# An antibody Fv at the surface of a bacterial toxin

The target is a bacterial toxin. The site on it spans helices, strands and their connecting loops, and mixes acidic, basic and hydrophobic side chains.

Target sequence: MARVTRRPEAEADILEIWLYIADDSVVEADRWIDRLDERLALWATQPKMGRARDELSPGIRSLPFGRYVVFFEPLPDGIDVVRVLHGSQDIDEQFQ

The binder is an antibody Fv, which starts as: VH: QITLKESGPTLVKPTQTLTLTCTVSGFPRTKDPDHWIRQPPGKALEWLGVIEYLDKKSYNAAFMSRLTITKDNSKNQVVLTMNNMDPVDTATYYCARAGVAETWFEYWGQGTLVTVSS VL: DIQMTQSPSSLSASVGDRVTITCKASQDIENRLAWYQQKPGKAPKLLIYDALFRHTGVPDRFSGSGYGTDFTFTISSLQPEDIATYFCQQTLYYPYTFGQGTKLEIK

Here is the predicted structure of the unmutated complex.
């Protein structure tokens, strides 16, 4: 099976987004998590998908997920999720 | 379960101002953006504008000069005002909602046909 | 504004046929594309989001593919209840724009 791993910063990003949505609806926040997990599982089978973002960090790729952008590194057998950021954020500043 | 329903006049004369109200029922979501979209008979959908969290608004430039979207949270209503109506504005008008984290429209009102004729 | 061009504008097929509709964006929209079904007199119904993913309750015969500017929507085995008009929508930035639609009829 294709592997999905998440860096601590990505886990913190995901929790922050979940909390933001859950303030309005826990049900919608949980649905968001379910969709994200489904998306990551698919991408793990195709780790070269998305846009190369070497200008941010060598080997980083990105793919949109709704209003967010998921940043990941390809692995031999999957992906490692590095960050999950809102599309309106200053990516250079956040990706330090 | 969230539902959306448009209400307002179905016949408007040229030059008049159209006011449509979208009533949102079900569990309130204060961060979800609400959009207005119209469909002229037999033609493609046209996005008119959105009101987002904290009353942030964006309008299609083609309608911007005569379009206003406002929200009344106490009544769970989103209001479209469109000035200087013309027969080409005859269309079915929809309100639609995307989730705060999403860019696609999961929820649509049933739509209301507005005819503009003298 | 991002122009969305669908093809074909209309299509006639038999029950059980594989149906393919394409949508082309005037610029790179990555995967920011949704597909809707609209039956006469009804609001659009979301089928596919982010180019590839079926919305909840959408049958397996509906699928989407593509990235960048060229997108495909497929019905693997046409059913009688699939008579409708199908639209794509770019969801990259405002103003959101829609394809002109593909009217699907059963022979």
């Amino acid at each position: 099976m294709a592997r999905v791993t998440r860096r601590p910063e990505a886990e913190a990003d995901i929790l922050e987004i979940w909390l933001y949505i859950a303030d309005d609806s826990v049900v919608e926040a949980d649905r968001w998590i379910d969709r994200l997990d489904e998306r990551l599982a698919l991408w793990a089978t195709q780790p070269k998908m998305g846009r190369a973002r070497d200008e941010l960090s060598p080997g980083i790729r990105s793919l949109p997920f709704g209003r967010y952008v998921v940043f990941f590194e390809p692995l031999p057998d999957g992906i490692d999720v590095v960050r999950v950021l809102h599309g309106s954020q200053d990516i250079d500043e956040q990706f330090q | 379960q969230i539902t959306l329903k448009e209400s307002g006049p179905t016949l408007v004369k040229p030059t008049q101002t159209l006011t449509l109200t979208c009533t949102v029922s079900g569990f309130p979501r204060t961060k979800d953006p609400d959009h207005w979209i119209r469909q002229p008979p037999g033609k493609a959908l046209e996005w008119l504008g959105v009101i987002e969290y904290l009353d942030k608004k964006s309008y299609n430039a083609a309608f911007m000069s005569r379009l206003t979207i406002t929200k009344d949270n106490s009544k769970n209503q989103v209001v479209l005002t469109m000035n200087n109506m013309d027969p080409v504005d005859t269309a079915t008008y929809y309100c639609a909602r995307a989730g705060v984290a999403e860019t696609w429209f999961e929820y649509w009102g049933q739509g209301t046909l507005v005819t503009v004729s003298s | 504004d991002i122009q969305m061009t669908q093809s074909p504008s209309s299509l006639s097929a038999s029950v059980g046929d594989r149906v393919t509709i394409t949508c082309k964006a005037s610029q790179d929209i990555e995967n920011r594309l949704a597909w809707y079904q609209q039956k006469p007199g009804k609001a659009p119904k979301l089928l596919i989001y982010d180019a590839l993913f079926r919305h909840t309750g959408v049958p397996d015969r509906f699928s989407g593919s593509g990235y960048g500017t060229d997108f495909t929507f497929t019905i693997s085995s046409l059913q009688p209840e699939d008579i409708a008009t199908y639209f794509c929508q770019q969801t990259l930035y405002y103003p959101y724009t829609f394809g002109q639609g593909t009217k699907l009829e059963i022979k």

Heavy-chain residues carry the prefix H:, light-chain residues carry L:, and residues without a prefix belong to the target. Numbering runs sequentially along each chain and follows no antibody scheme. Each candidate is compared with the incumbent, the best design up to that point. All structures and effects on binding are computed, and none has been checked by experiment.

## CDR-H3, CDR-L2 and the CDR1 loops

What happens when H:Ala101 to Leu is paired with L:Phe53 to Ser?

Predicted affinity falls sharply, and the starting design stays. There, H:Ala101 nestles against Trp32 and Tyr68 and shares a backbone hydrogen bond with Arg67, while L:Phe53 lies across Glu38, Arg39 and Leu42. The candidate cannot be placed reliably on the target. Leucine may crowd a tight spot and serine may leave a surface uncovered, but the swaps cannot be judged separately.

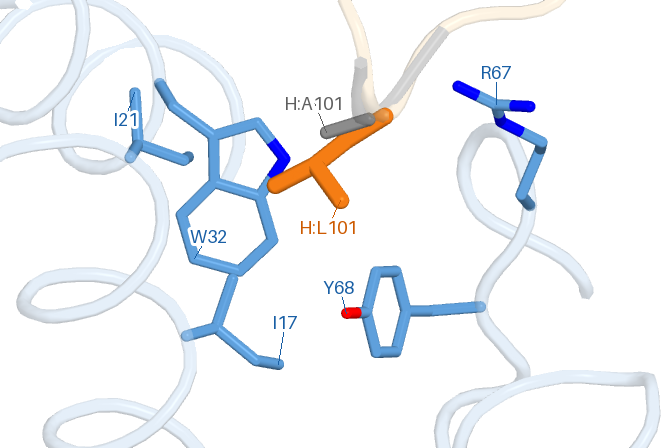
H:Ala101 to Leu, with the old side chain gray, the new one orange, and the target's Ile21, Trp32, Arg67 and Tyr68 blue. Only one of the repeated predictions is pictured each time, with dashes for its possible hydrogen bonds; the description keeps to bonds found in a majority of the models.

How does H:Val100 to Phe fare?

This swap is expected to hurt and is dropped. Valine rests on Tyr20, and phenylalanine adds contact with Ile21 and a hydrogen bond from its backbone to Arg67. Elsewhere, though, Arg51 loses its salt bridge to L:Asp28 and its packing with L:Glu30. The ring may shift the Fv at the light chain's expense.

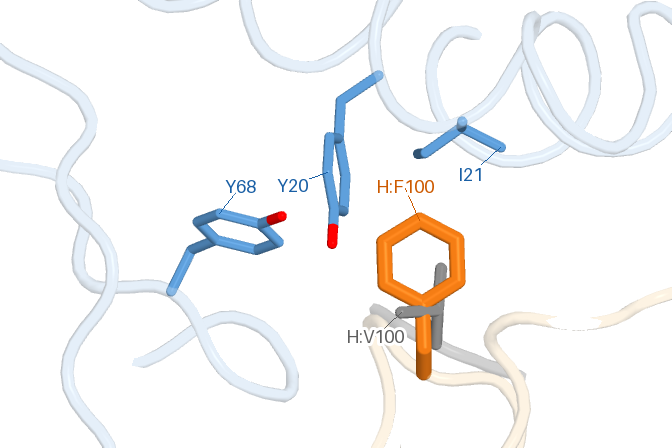
H:Val100 to Phe beside the target's Tyr20, Ile21 and Tyr68.

What about H:Arg29 to Asp together with L:Phe53 to Asp?

The candidate is expected to be a weaker binder, so neither swap is kept. H:Arg29 packs against Glu28 and forms a salt bridge with it, whereas aspartate sits against the similarly charged Asp24. L:Asp53 gains a salt bridge to Arg39 but gives up the ring's contacts with Glu38 and Leu42. Repulsion and lost packing could both contribute.

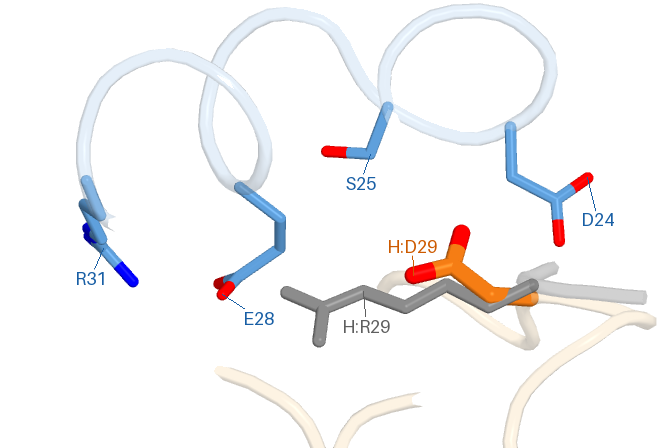
H:Arg29 to Asp near the target's Asp24, Ser25, Glu28 and Arg31.

What comes of combining H:Thr30 to Ile with L:Glu30 to Tyr?

Predicted affinity rises, and this candidate becomes the incumbent. H:Ile30 keeps the backbone hydrogen bond to Asp24 but lacks threonine's side-chain bond. L:Tyr30 gives up glutamate's salt bridge to Arg51, still lies against Arg51 and Pro64, and reaches Leu63 as well.

Elsewhere, H:Trp104 trades Gly66 for Arg35, H:Glu102 settles against Arg35, and L:Arg32 comes close to Arg39. Salt bridges from H:Glu106 to Arg31 and from L:Asp28 to Arg51 disappear. Broader packing may outweigh the polar losses, though neither swap can be credited alone.

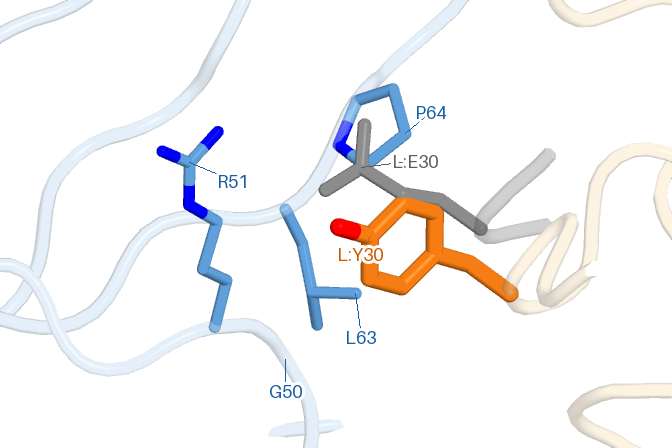
L:Glu30 to Tyr among the target's Gly50, Arg51, Leu63 and Pro64.

## CDR-H2, CDR-H1 and CDR-L1

Does H:Tyr53 to Gln make a difference?

Predicted affinity is about the same, and the incumbent stays. Tyrosine only grazes Tyr20, while glutamine forms a hydrogen bond with it. H:Lys31 meanwhile loses its hydrogen bond to the Tyr20 backbone, so gain and loss may cancel.

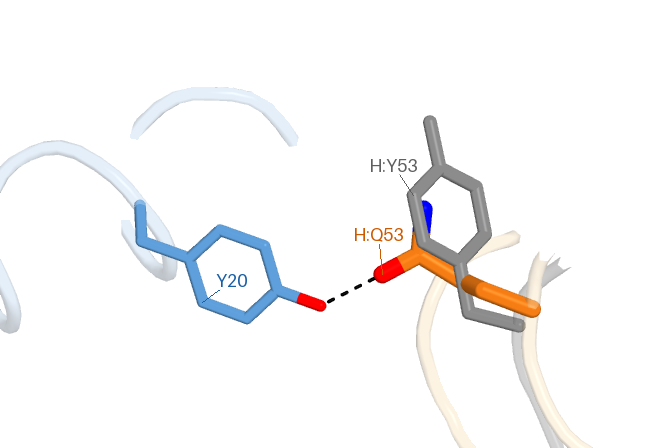
H:Tyr53 to Gln next to the target's Tyr20.

What does H:Phe27 to Trp do?

It is expected neither to help nor to hurt, and phenylalanine is retained. Neither ring makes lasting contact with the target, which probably explains why the extra bulk matters so little.

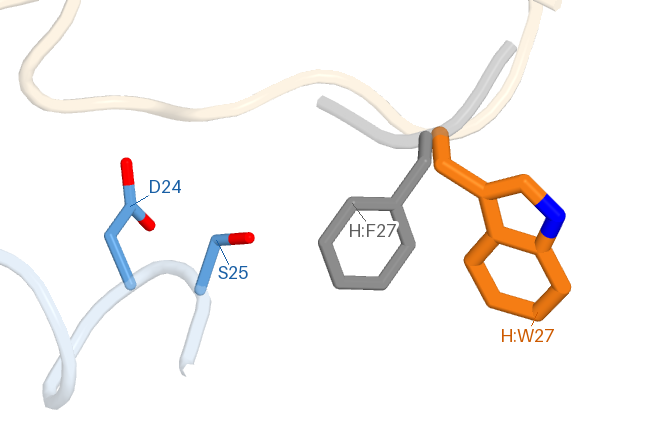
H:Phe27 to Trp with the target's Asp24 and Ser25.

How does the complex respond to H:Glu52 to Asp plus L:Asn31 to Ile?

The pair is predicted to destabilize it greatly and is set aside. H:Glu52 forms a salt bridge with Arg67, but the shorter aspartate holds no steady contact. L:Asn31 only brushes Arg39 and Pro64, whereas isoleucine packs against Pro64. Among other shifts, H:Val100 leaves Ile21 and H:Glu102 stops packing against Arg35. The missing salt bridge is a plausible cause, although this pairing does not isolate it.

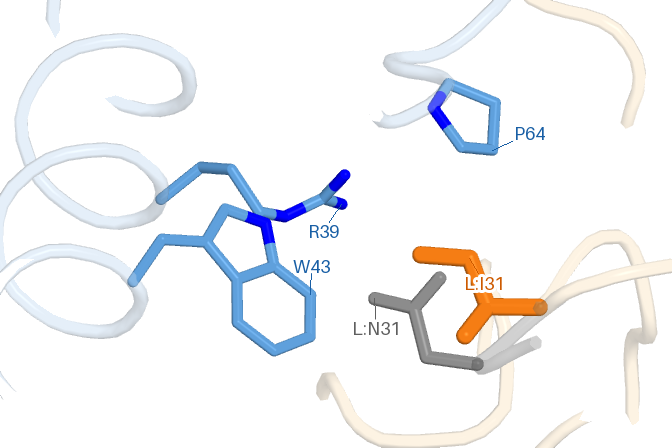
L:Asn31 to Ile near the target's Arg39, Trp43 and Pro64.

And L:Asn31 to Met, on its own?

This candidate is expected to be a stronger binder and takes over as the incumbent. Where asparagine hardly meets the target, methionine lies against Arg39, Leu42 and Trp43. Its long, flexible side chain seems able to reach a hydrophobic patch on the helix that asparagine and the branched isoleucine both miss.

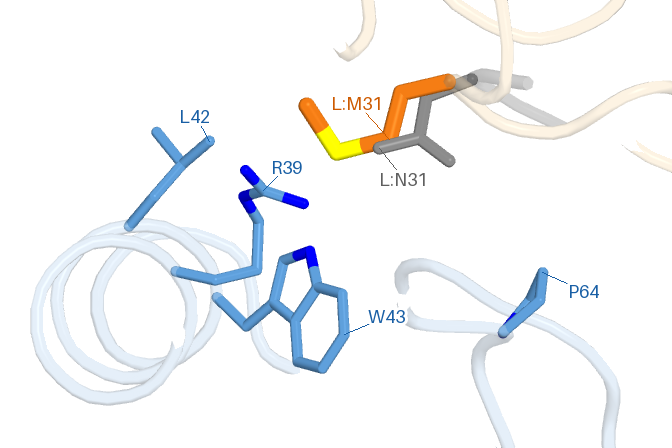
L:Asn31 to Met with the target's Arg39, Leu42, Trp43 and Pro64.

## Around the target's Arg35 and Arg39

What is the effect of L:Asp50 to Ser?

Predicted affinity falls steeply, so aspartate stays. It packs against Arg39 and forms a salt bridge with it, while serine offers only a hydrogen bond. L:Leu92 also loses contact with Pro64. A small neutral hydroxyl is apparently a poor substitute for a carboxylate beside this arginine.

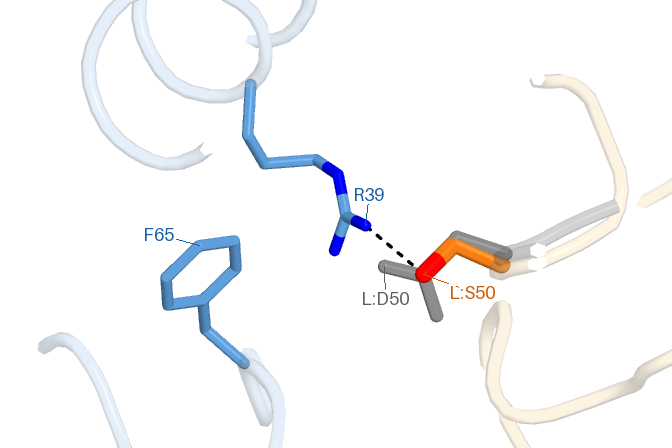
L:Asp50 to Ser beside the target's Arg39 and Phe65.

How does H:Glu102 to Asp compare with the incumbent?

It is predicted to destabilize the complex and is not kept. Both acids form a salt bridge with Arg35, but only glutamate also packs against it here. Since the charge is unchanged, the shorter side chain may simply fit this position less well.

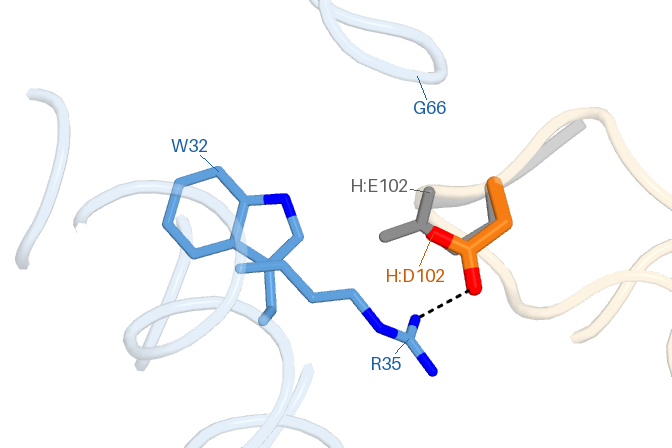
H:Glu102 to Asp near the target's Trp32, Arg35 and Gly66.

What if L:Tyr49 to Arg comes with L:Asp50 to Gln?

A far weaker binder is expected, and the incumbent holds. In the incumbent, the framework residue L:Tyr49 leans on Arg35 and L:Asp50 pairs with Arg39. The candidate's modeled placement is too uncertain to read contacts from. Adding a positive charge while removing a negative one probably suits these arginines badly, though each swap's share is unknown.

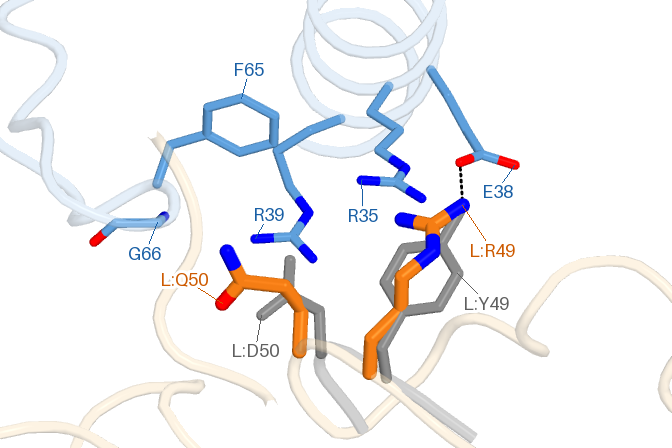
L:Tyr49 to Arg and L:Asp50 to Gln with the target's Arg35, Glu38, Arg39, Phe65 and Gly66.

Where do H:Ala101 to Tyr and H:Thr103 to Gln lead?

Together they are expected to hurt severely, and both are dropped. H:Ala101 fits against Trp32 and Tyr68, and H:Thr103 against Gly66 and Arg67. With the larger side chains, no trustworthy bound arrangement emerges. The same is true of the candidate with H:Leu101, which suggests little room at that position, but each case includes a second swap.

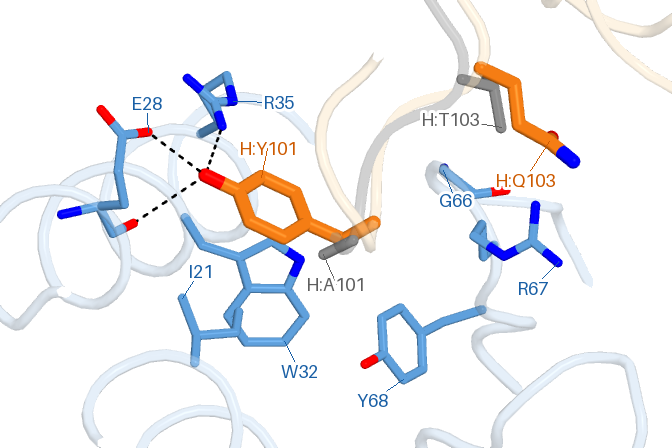
H:Ala101 to Tyr and H:Thr103 to Gln among the target's Trp32, Arg35, Gly66, Arg67 and Tyr68.

## From the target's Asp24 to its Pro64

What follows from H:Asp32 to Tyr?

Predicted affinity falls, and aspartate is retained. H:Asp32 lies near the negative charge of Asp24, while tyrosine merely skims Asp24 and Glu28. H:Tyr53 gains packing against Tyr20, and H:Arg29 loses its packing against Glu28. These contacts do not clearly explain the result, but they show that removing an apparent repulsion need not pay off.

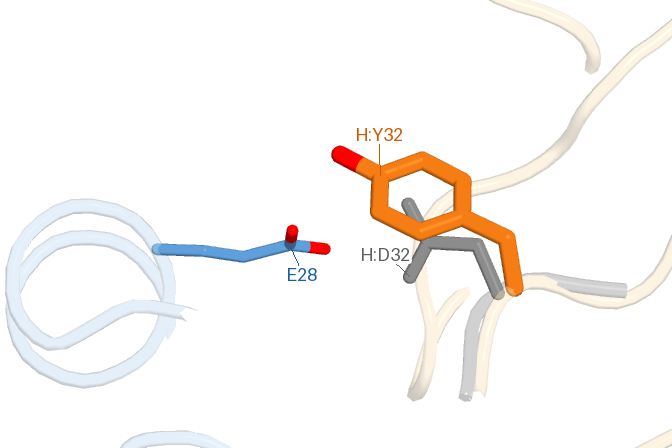
H:Asp32 to Tyr next to the target's Glu28.

How does H:Glu52 to Pro play out alongside L:Asp50 to Glu?

The combination is predicted to destabilize the complex strongly and goes no further. L:Glu50 preserves aspartate's packing and salt bridge with Arg39, but H:Pro52 loses the bridge to Arg67. Other contacts shift too, bringing H:Arg29 near Arg31 and H:Glu102 near Glu28, both like-charge pairings. Suspicion again falls on the loss of H:Glu52, although proline could distort its loop and the longer light-chain acid may carry its own cost.

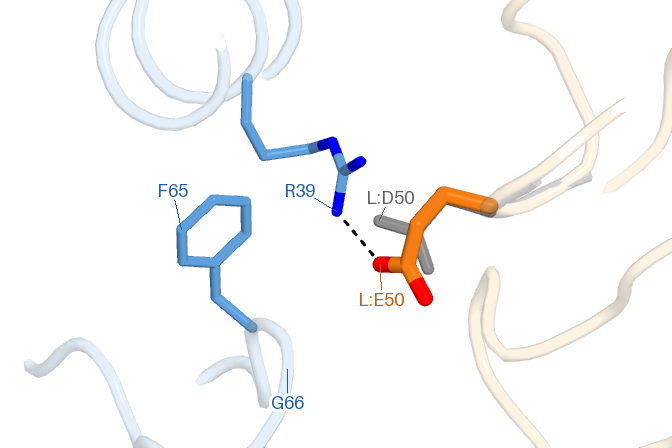
L:Asp50 to Glu beside the target's Arg39, Phe65 and Gly66.

What does L:Arg32 to Met bring?

It is predicted to stabilize the complex, making this candidate the incumbent. Arginine packs against Pro64 and Gly66 but holds its positive charge close to Arg39. Methionine covers the same residues without a charge, so the gain probably comes from easing repulsion while preserving the fit.

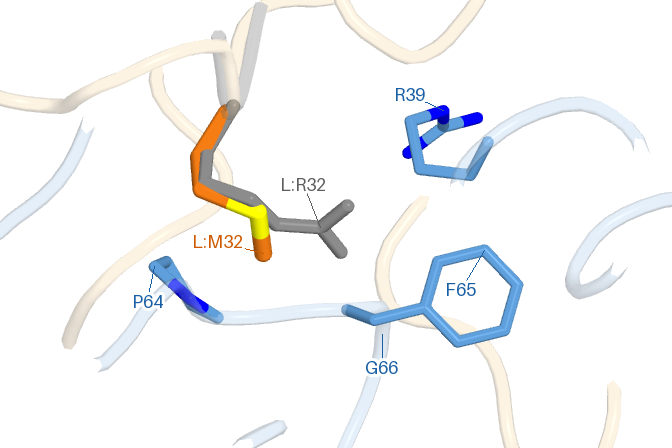
L:Arg32 to Met with the target's Arg39, Pro64, Phe65 and Gly66.

## The target's helix face and the nearby loops

How does L:Tyr49 to Glu turn out?

Predicted affinity holds roughly level, and tyrosine stays. Its packing against Arg35 gives way to a salt bridge between glutamate and Arg39, while L:Met31 loses contact with Arg39. The new charge pair may only make up for the lost packing.

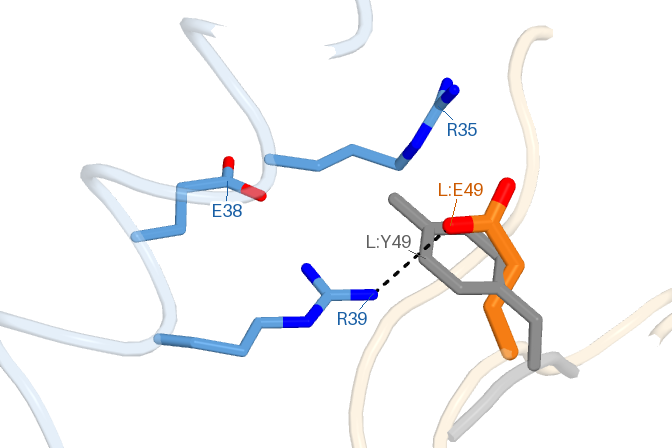
L:Tyr49 to Glu near the target's Arg35, Glu38 and Arg39.

What results from H:Glu102 to Gln with L:Phe53 to Tyr?

The candidate is expected to bind about as well as the incumbent, which remains. Glutamine loses the salt bridge to Arg35 and makes only glancing contact with Trp32, Arg35, Gly66 and Arg67. Tyrosine covers Glu38 and Arg39 just as phenylalanine does. The contacts do not show why losing the bridge costs so little. Length may matter more than charge at H:102, or the two swaps may offset each other.

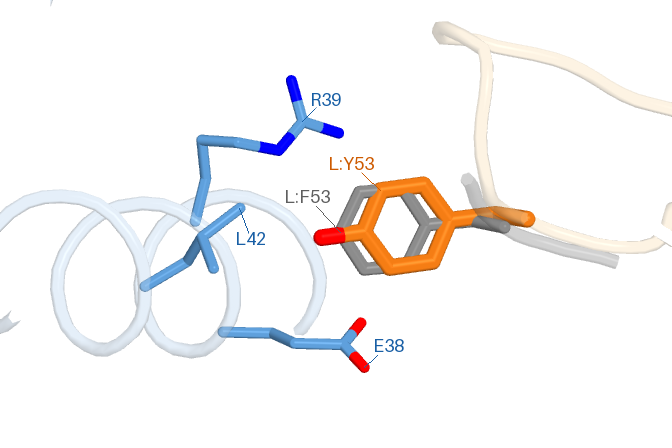
L:Phe53 to Tyr beside the target's Glu38, Arg39 and Leu42.

What about H:Ala98 to Thr combined with L:Leu33 to Val?

Little change in binding is predicted, and neither swap is adopted. Although both positions lie in CDRs, neither steadily touches the target before or after, which is consistent with a neutral result.

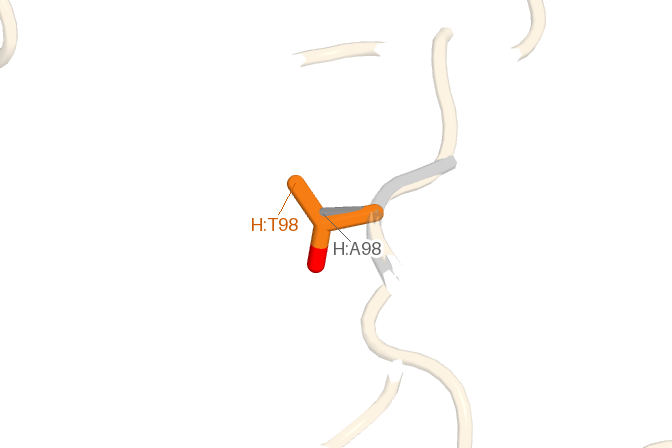
H:Ala98 to Thr, with no target residue close enough to be drawn.

## The whole interface

Which design comes out best?

It is the one carrying H:Thr30 to Ile, L:Glu30 to Tyr, L:Asn31 to Met and L:Arg32 to Met. It is expected to be a far stronger binder than the start, and its interface is modeled with confidence.

Its sequence is: VH: QITLKESGPTLVKPTQTLTLTCTVSGFPRIKDPDHWIRQPPGKALEWLGVIEYLDKKSYNAAFMSRLTITKDNSKNQVVLTMNNMDPVDTATYYCARAGVAETWFEYWGQGTLVTVSS VL: DIQMTQSPSSLSASVGDRVTITCKASQDIYMMLAWYQQKPGKAPKLLIYDALFRHTGVPDRFSGSGYGTDFTFTISSLQPEDIATYFCQQTLYYPYTFGQGTKLEIK

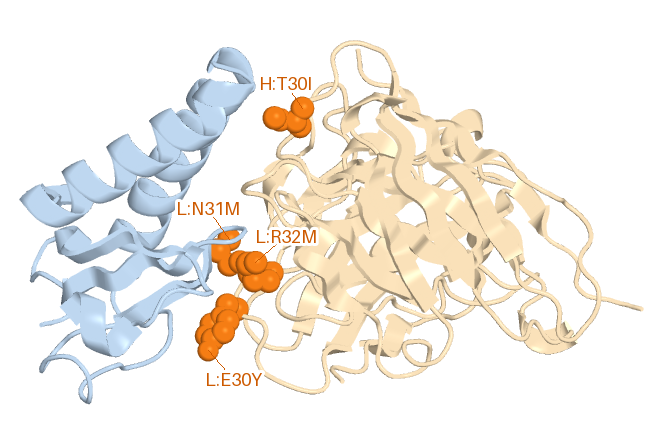
The whole final complex, with the target pale blue, the binder pale orange and the side chains that differ from the start as orange spheres.

What does this target want from a binder?

In CDR-L1, the predictions favor sizeable, uncharged side chains. L:Tyr30 spreads over Gly50, Arg51, Leu63 and Pro64. L:Met31 reaches Arg39, Leu42, Trp43 and Met49, and L:Met32 covers Pro64 and Gly66. Each methionine is supported by a swap made alone, whereas the tyrosine arrives together with H:Ile30. Facing Arg39, aspartate is clearly favored at L:50, and an aromatic ring appears to suit L:53.

In the heavy chain, the predictions favor keeping H:Val100 and H:Ala101 compact against Ile21, Trp32 and Tyr68. They also favor glutamate at H:52 to reach Arg67, and glutamate over aspartate at H:102. H:Arg29 and H:Lys31 supply positive partners for Glu28 and Asp23, while the CDR-H1 backbone bonds to Asp24. The evidence at H:29, H:52, H:101 and L:53 comes only from paired swaps, and H:Lys31 is never varied.

The predictions argue against adding bulk at the tip of CDR-H3, shortening the acids that meet the target's arginines, replacing H:Asp32 with tyrosine, or placing positive charge beside Arg39. An extra hydrogen bond or salt bridge brings no expected gain here when it displaces another contact, and neither do the swaps that stay clear of the target.